# Changing a minibinder against an Rrf2 family regulator

The target is an Rrf2 family transcriptional regulator from an Omnitrophica bacterium: MKFIVRDTDYAVRALVYMAKQSLSKNKKVFTVDEVVREEGLPGRFLRKLLQTLAKRGLLVSNKGKKGGFSFLKPPASIKLTDIMEAFQGRVDITNCLLKGRPCPNKKKCILRKTLKNINKLIQRELEKITVVSLLEGR

The starting design is a 79-residue minibinder: SPSHFLLYEIAGRVIAKALEKNPDKEKVRKIIALLLKLIYEEEGEEDARFFLEYLEKNANEKNKKIAKKAAEAFDKEYQ

The site combines the target's N-terminal loop, M1 to I4, with a largely hydrophobic helical surface. The binder's helix 1 lies against target F3, I4, I122 and L126, and its helix 2 against M1, L97 and L115.

Nothing here has been made or tested; all structures and binding effects are computed. Each trial starts from the parent sequence, the best design so far.

## Trial 1: L7S

The L7S variant is predicted to bind far more tightly than the parent sequence. In helix 1, leucine only rests against target I4, while serine also hydrogen-bonds to its backbone. Satisfying an exposed backbone group probably explains the gain. S7 is kept.

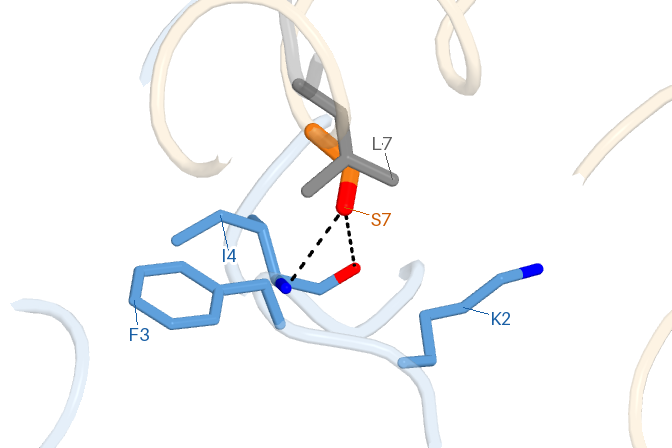
L7S near target K2, F3 and I4, with the old side chain gray, the new one orange and target residues blue. Throughout, dashed lines are the polar contacts of just the one model drawn; some don't hold up in repeat predictions, and the text doesn't count them.

## Trial 2: L6F, A11G, L35F

Together, L6F, A11G and L35F probably improve binding. F6 retains target D9 and V12 and adds hydrophobic I4 and L134. In helix 2, F35 adds I93 to its M1 contact, while G11 nearly lets go of target F3. The larger rings may fill space better, though neither is tested alone. All three changes are kept.

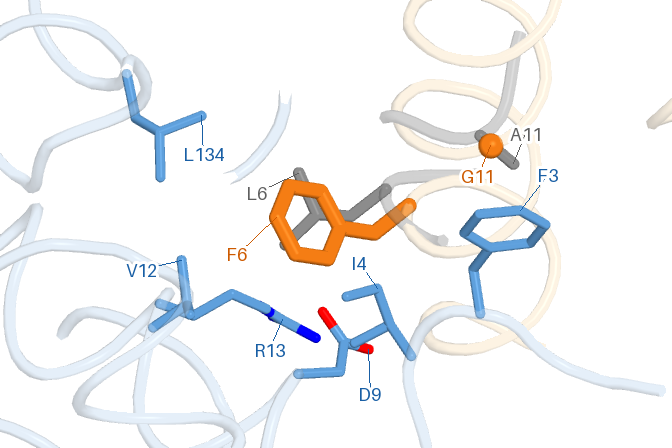
L6F and A11G near target F3, I4, D9, V12 and L134.

## Trial 3: Y8F, R13V

With Y8F and R13V introduced, predicted affinity falls. The binder's Y8 and R13 hydrogen-bond to the backbone of target M1 and R138, respectively, and neither replacement side chain can. Either loss could matter. The parent sequence stays.

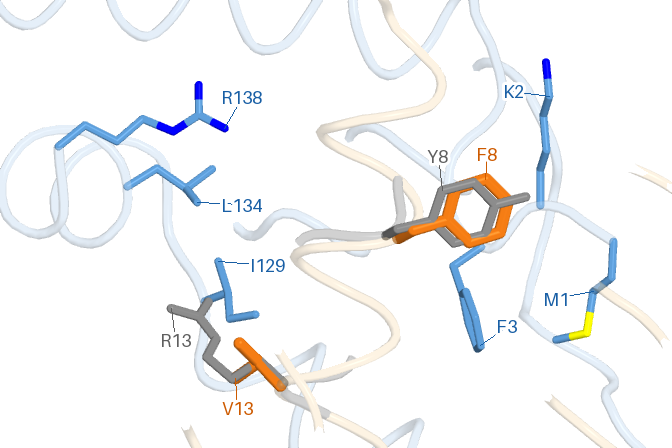
Y8F and R13V near target M1, K2 and R138.

## Trial 4: F6W, I31L, F35Y

The variant with F6W, I31L and F35Y is modelled to bind far less tightly. W6 trades target I4 for R13, Y35 loses I93, and L31 still meets L115 and I118. The bulkier or more polar rings may fit these hydrophobic spots poorly. None is kept.

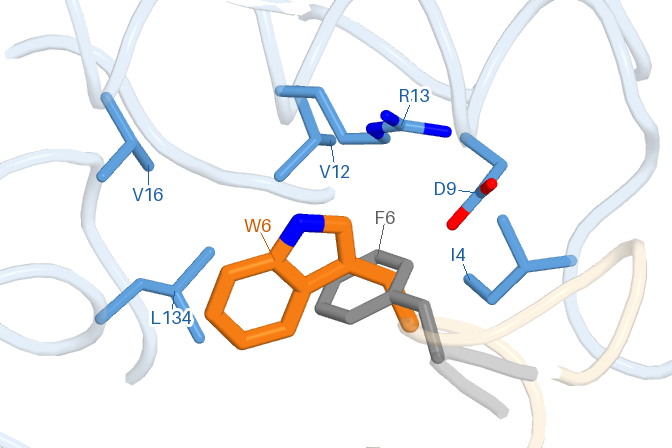
F6W near target I4, D9, V12, R13 and L134.

## Trial 5: F6T, R13A, L19Y

F6T, R13A and L19Y probably impair binding severely. No reliable complex emerges, so the new contacts are unknown. Helix 1 gives up the ring against target V12 and L134, the arginine that bonds to R138, and a leucine beside I118. All three changes are dropped.

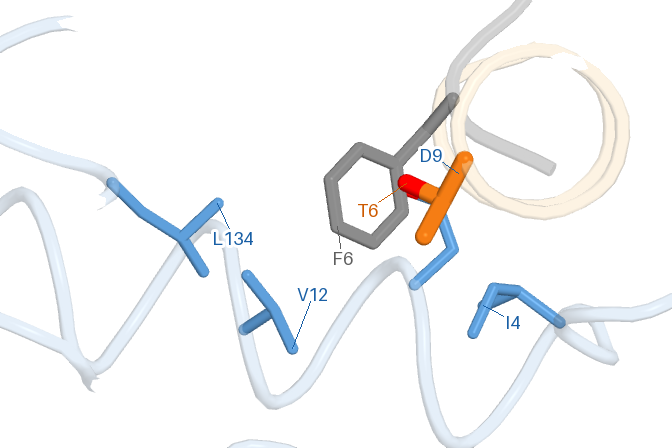
F6T, overlaid on the earlier design's pose, near target I4, D9, V12 and L134.

## Trial 6: S7E, L38A, E43M

With S7E, L38A and E43M, predicted affinity holds roughly steady. E7 preserves a hydrogen bond to the target's F3 backbone and forms a salt bridge with K2. In helix 2, A38 only grazes target M1 and L97, and M43 loosens from K2. Gains and losses may cancel, and the parent sequence stays.

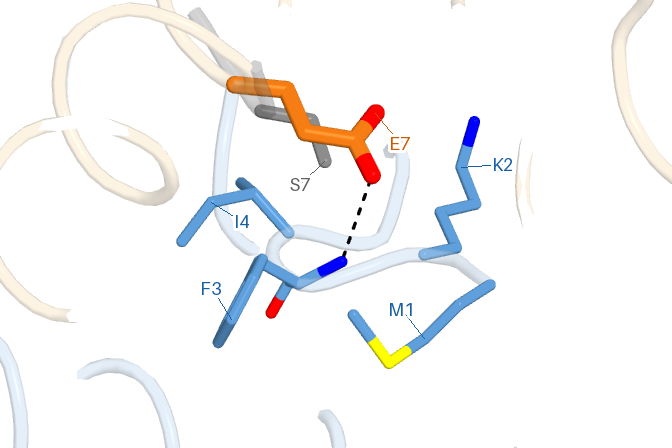
S7E near target K2, F3 and I4.

## Trial 7: I31L, E42I, E43Q

The I31L, E42I, E43Q variant is expected to bind much more weakly. Its placement is uncertain. In the parent sequence, I31 meets target L115 and I118, E42 bonds to the M1 backbone, and E43 lies against K2. Removing both acids beside the positively charged N-terminus may hurt, but I31L could contribute too. None is kept.

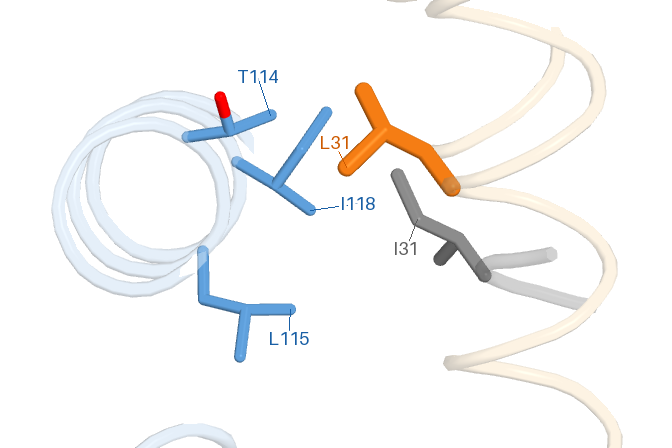
I31L near target T114, L115 and I118.

## Trial 8: S7F

S7F probably weakens binding greatly. The ring touches target I4 and D9 but cannot replace serine's hydrogen bonds to the F3 and I4 backbone. The binder's S3 also loses its bond to D9. Serine stays.

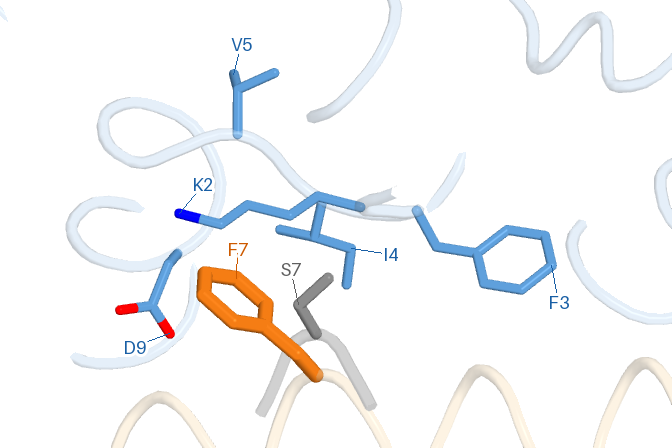
S7F near target F3, I4 and D9.

## Trial 9: S7L

With S7L restoring the starting residue, predicted affinity drops sharply. Leucine likewise touches target I4 and D9 without bonding to the backbone, and the binder's F6 loses both of those contacts. Hydrophobic packing seems a poor substitute for hydrogen bonding here, and the change is dropped.

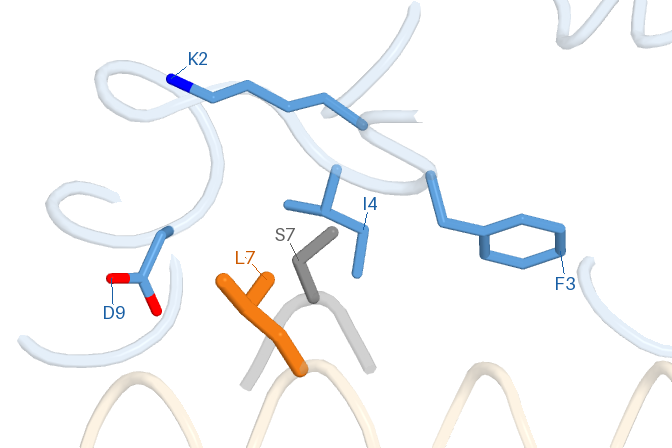
S7L near target F3, I4 and D9.

## Trial 10: F6W, I10Y, I31K

The variant carrying F6W, I10Y and I31K is predicted to bind far less tightly. It has no dependable pose. Larger rings may crowd helix 1, where I10 meets target I4, L80 and I129, while K31 brings charge to a position facing hydrophobic L115 and I118. The parent sequence stays.

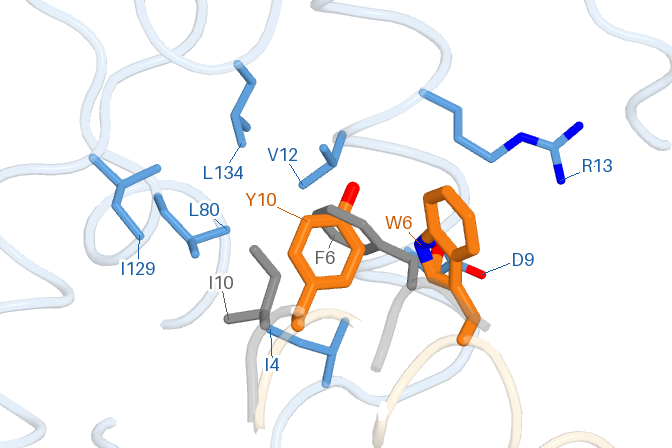
F6W and I10Y near target I4, V12, L80, I129 and L134.

## Trial 11: P2K, S3D, S7M

P2K, S3D and S7M probably cost a great deal of affinity. The binder's new K2 finds no stable partner, and D3 swaps a bond to target D9 for a salt bridge with R13. M7 touches target I4 without the backbone bonds, echoing the other hydrophobic replacements there. None is kept.

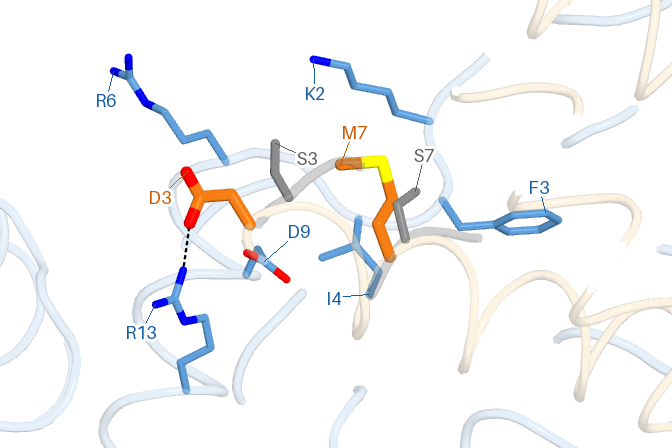
S3D and S7M near target F3, I4, D9 and R13.

## Trial 12: V14R

With V14R alone, computed affinity falls steeply. The variant cannot be placed with confidence. Valine in the middle of helix 1 nestles against target F3, E125 and L126, a mostly hydrophobic spot that probably cannot accommodate a long, charged side chain. Valine stays.

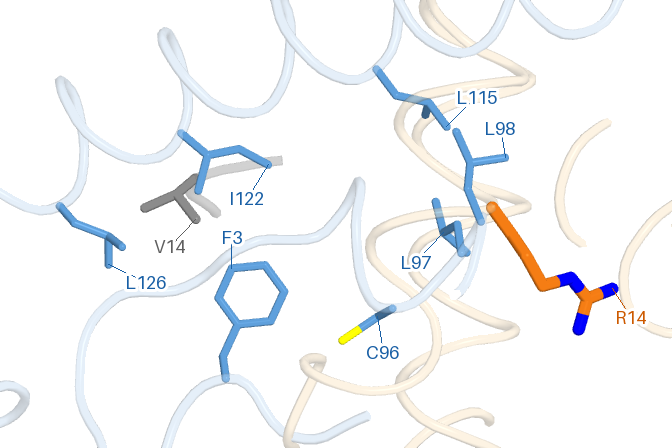
V14R, overlaid on the earlier design's pose, near target F3, I122 and L126.

## Trial 13: N22V, L38K, K68R

The N22V, L38K, K68R variant is predicted to bind more tightly. In the loop after helix 1, V22 settles against target T114 and I118, where asparagine only brushed T114. K38 retains leucine's contacts with target M1, C96 and L97, and its amine adds a hydrogen bond to the C96 backbone. Either could help; position 68, in helix 4, has no lasting contact before or after. All three are kept.

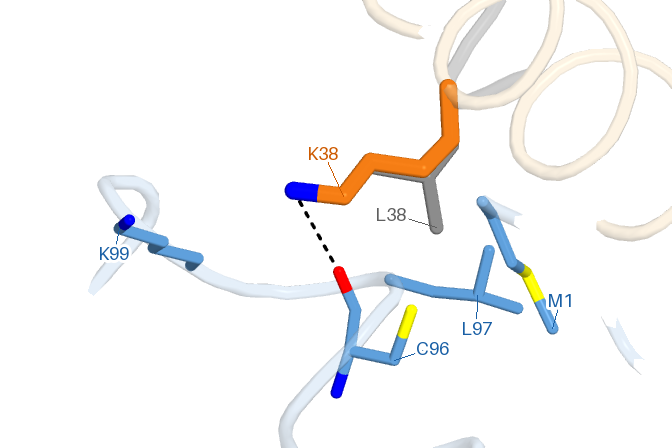
L38K near target M1, C96 and L97.

## Trial 14: V14K, F35W, E42V

V14K, F35W and E42V probably impair binding badly. No convincing pose appears. Lysine repeats the long positive side chain at position 14, tryptophan may overfill the space by target M1, I93 and L97, and valine cannot make E42's bond to M1. All are dropped.

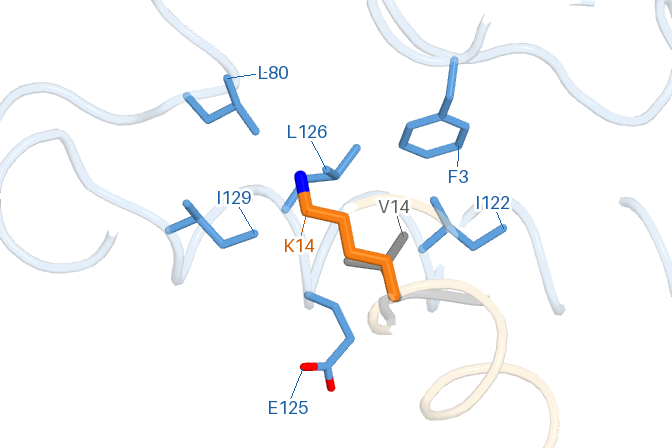
V14K, overlaid on the earlier design's pose, near target F3, E125 and L126.

## Trial 15: P2K, R13Y, E42D

With P2K, R13Y and E42D, predicted affinity barely moves. The shorter acid D42 still bonds to the target's M1 backbone. Binder positions 2 and 13 have at most glancing contacts before and after, which may explain their tolerance. The parent sequence stays.

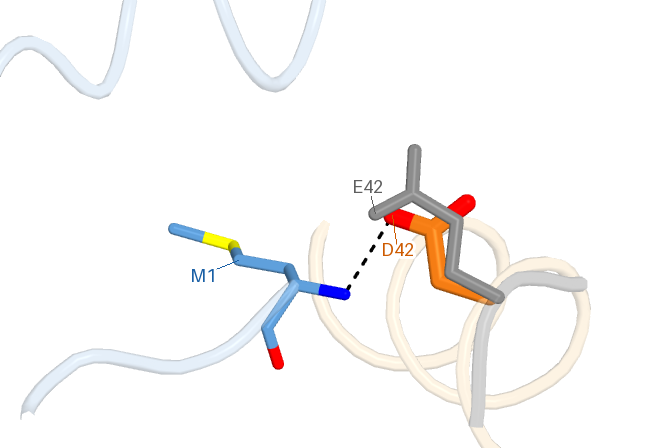
E42D beside target M1.

## Trial 16: I15V, K27L

The I15V, K27L variant is expected to bind more tightly. Early in helix 2, leucine sits against target L111 and T114, which lysine only skimmed, and plausibly suits this hydrophobic patch better. Position 15 shifts from target I122 to F3, which the binder's Y8 and F35 now also reach. Both changes are kept, with the credit unresolved.

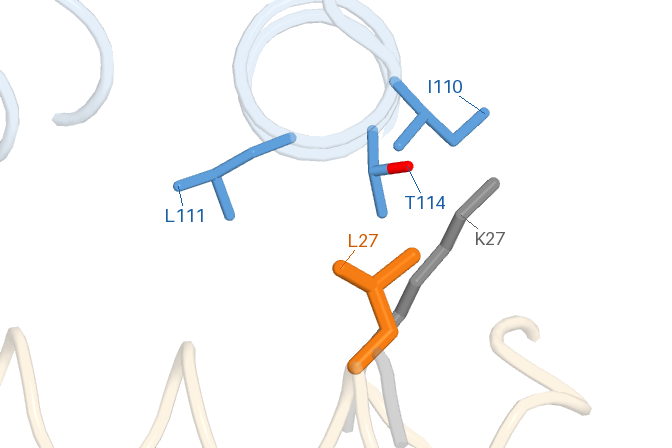
K27L near target I110, L111 and T114.

## Trial 17: F6V, G11R, F35H

F6V, G11R and F35H probably weaken binding. R11 gains contact with target F3, but V6 loses its hold on the target, and H35 retains only L97. The binder's S7 and Y8 also lose their bonds to the target backbone, suggesting a disturbed fit along the N-terminal loop. None is kept.

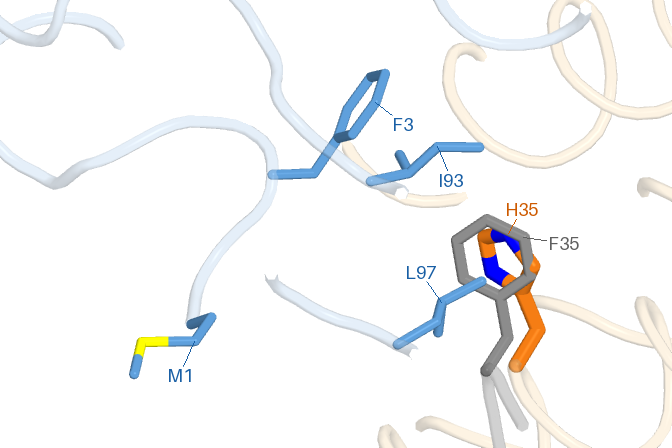
F35H near target M1, F3, I93 and L97.

## Trial 18: E42W, E43A

With E42W and E43A, modelled affinity declines. Both glutamates hydrogen-bond to the target's M1 backbone in the parent sequence. W42 merely leans on M1 and K2, and A43 falls out of contact, so lost polar pairing is a likely cause. Both changes are dropped.

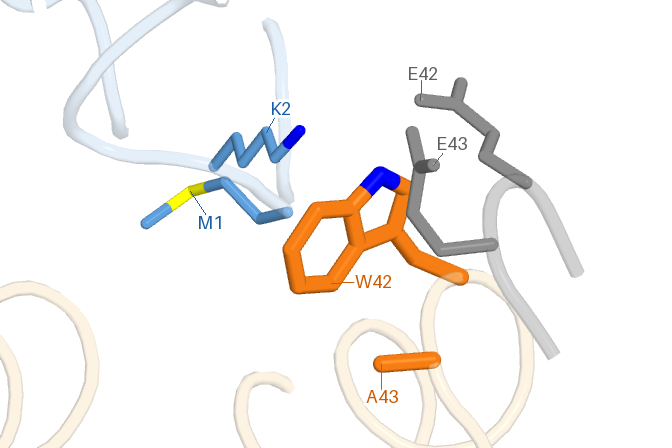
E42W and E43A near target M1 and K2.

## What this target wants

The best design comes from trial 16 and is predicted to bind far more tightly than the start, with a confidently modelled interface: SPSHFFSYEIGGRVVAKALEKVPDKELVRKIIALFLKKIYEEEGEEDARFFLEYLEKNANEKNKKIARKAAEAFDKEYQ

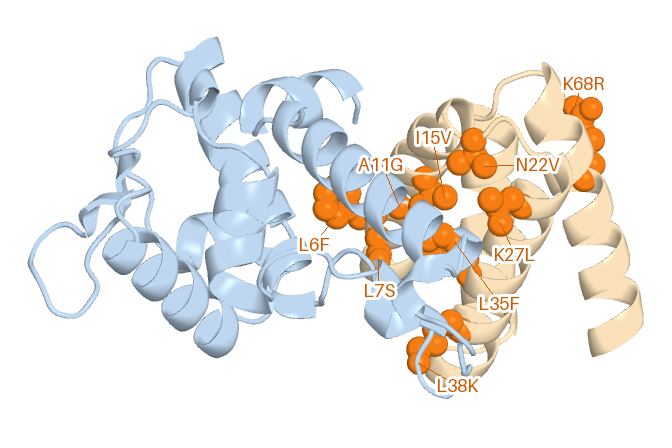
The final complex, with the target pale blue, the binder pale orange and side chains that differ from the start as orange spheres.

The predictions favor hydrogen bonds to the target's N-terminal backbone. The clearest case is binder S7, which bonds to F3 and I4. Glutamate there is tolerated alongside other changes, but leucine, phenylalanine and methionine variants all fare much worse. Binder Y8 and acids at 42 and 43 appear to help by engaging target M1.

Around these bonds, the predictions favor well-fitted hydrophobic side chains: binder F6 against target V12 and L134, V14 against I122 and L126, I31 against L115, and F35 against M1 and I93. Binder V22 and L27 extend the packing around target T114, and K38 combines packing with a bond to the C96 backbone. Apart from V14, the evidence for these comes from combined changes.

The predictions argue against long, positively charged residues at binder position 14 and, less certainly, against replacing either phenylalanine at 6 and 35 or removing both acids at 42 and 43.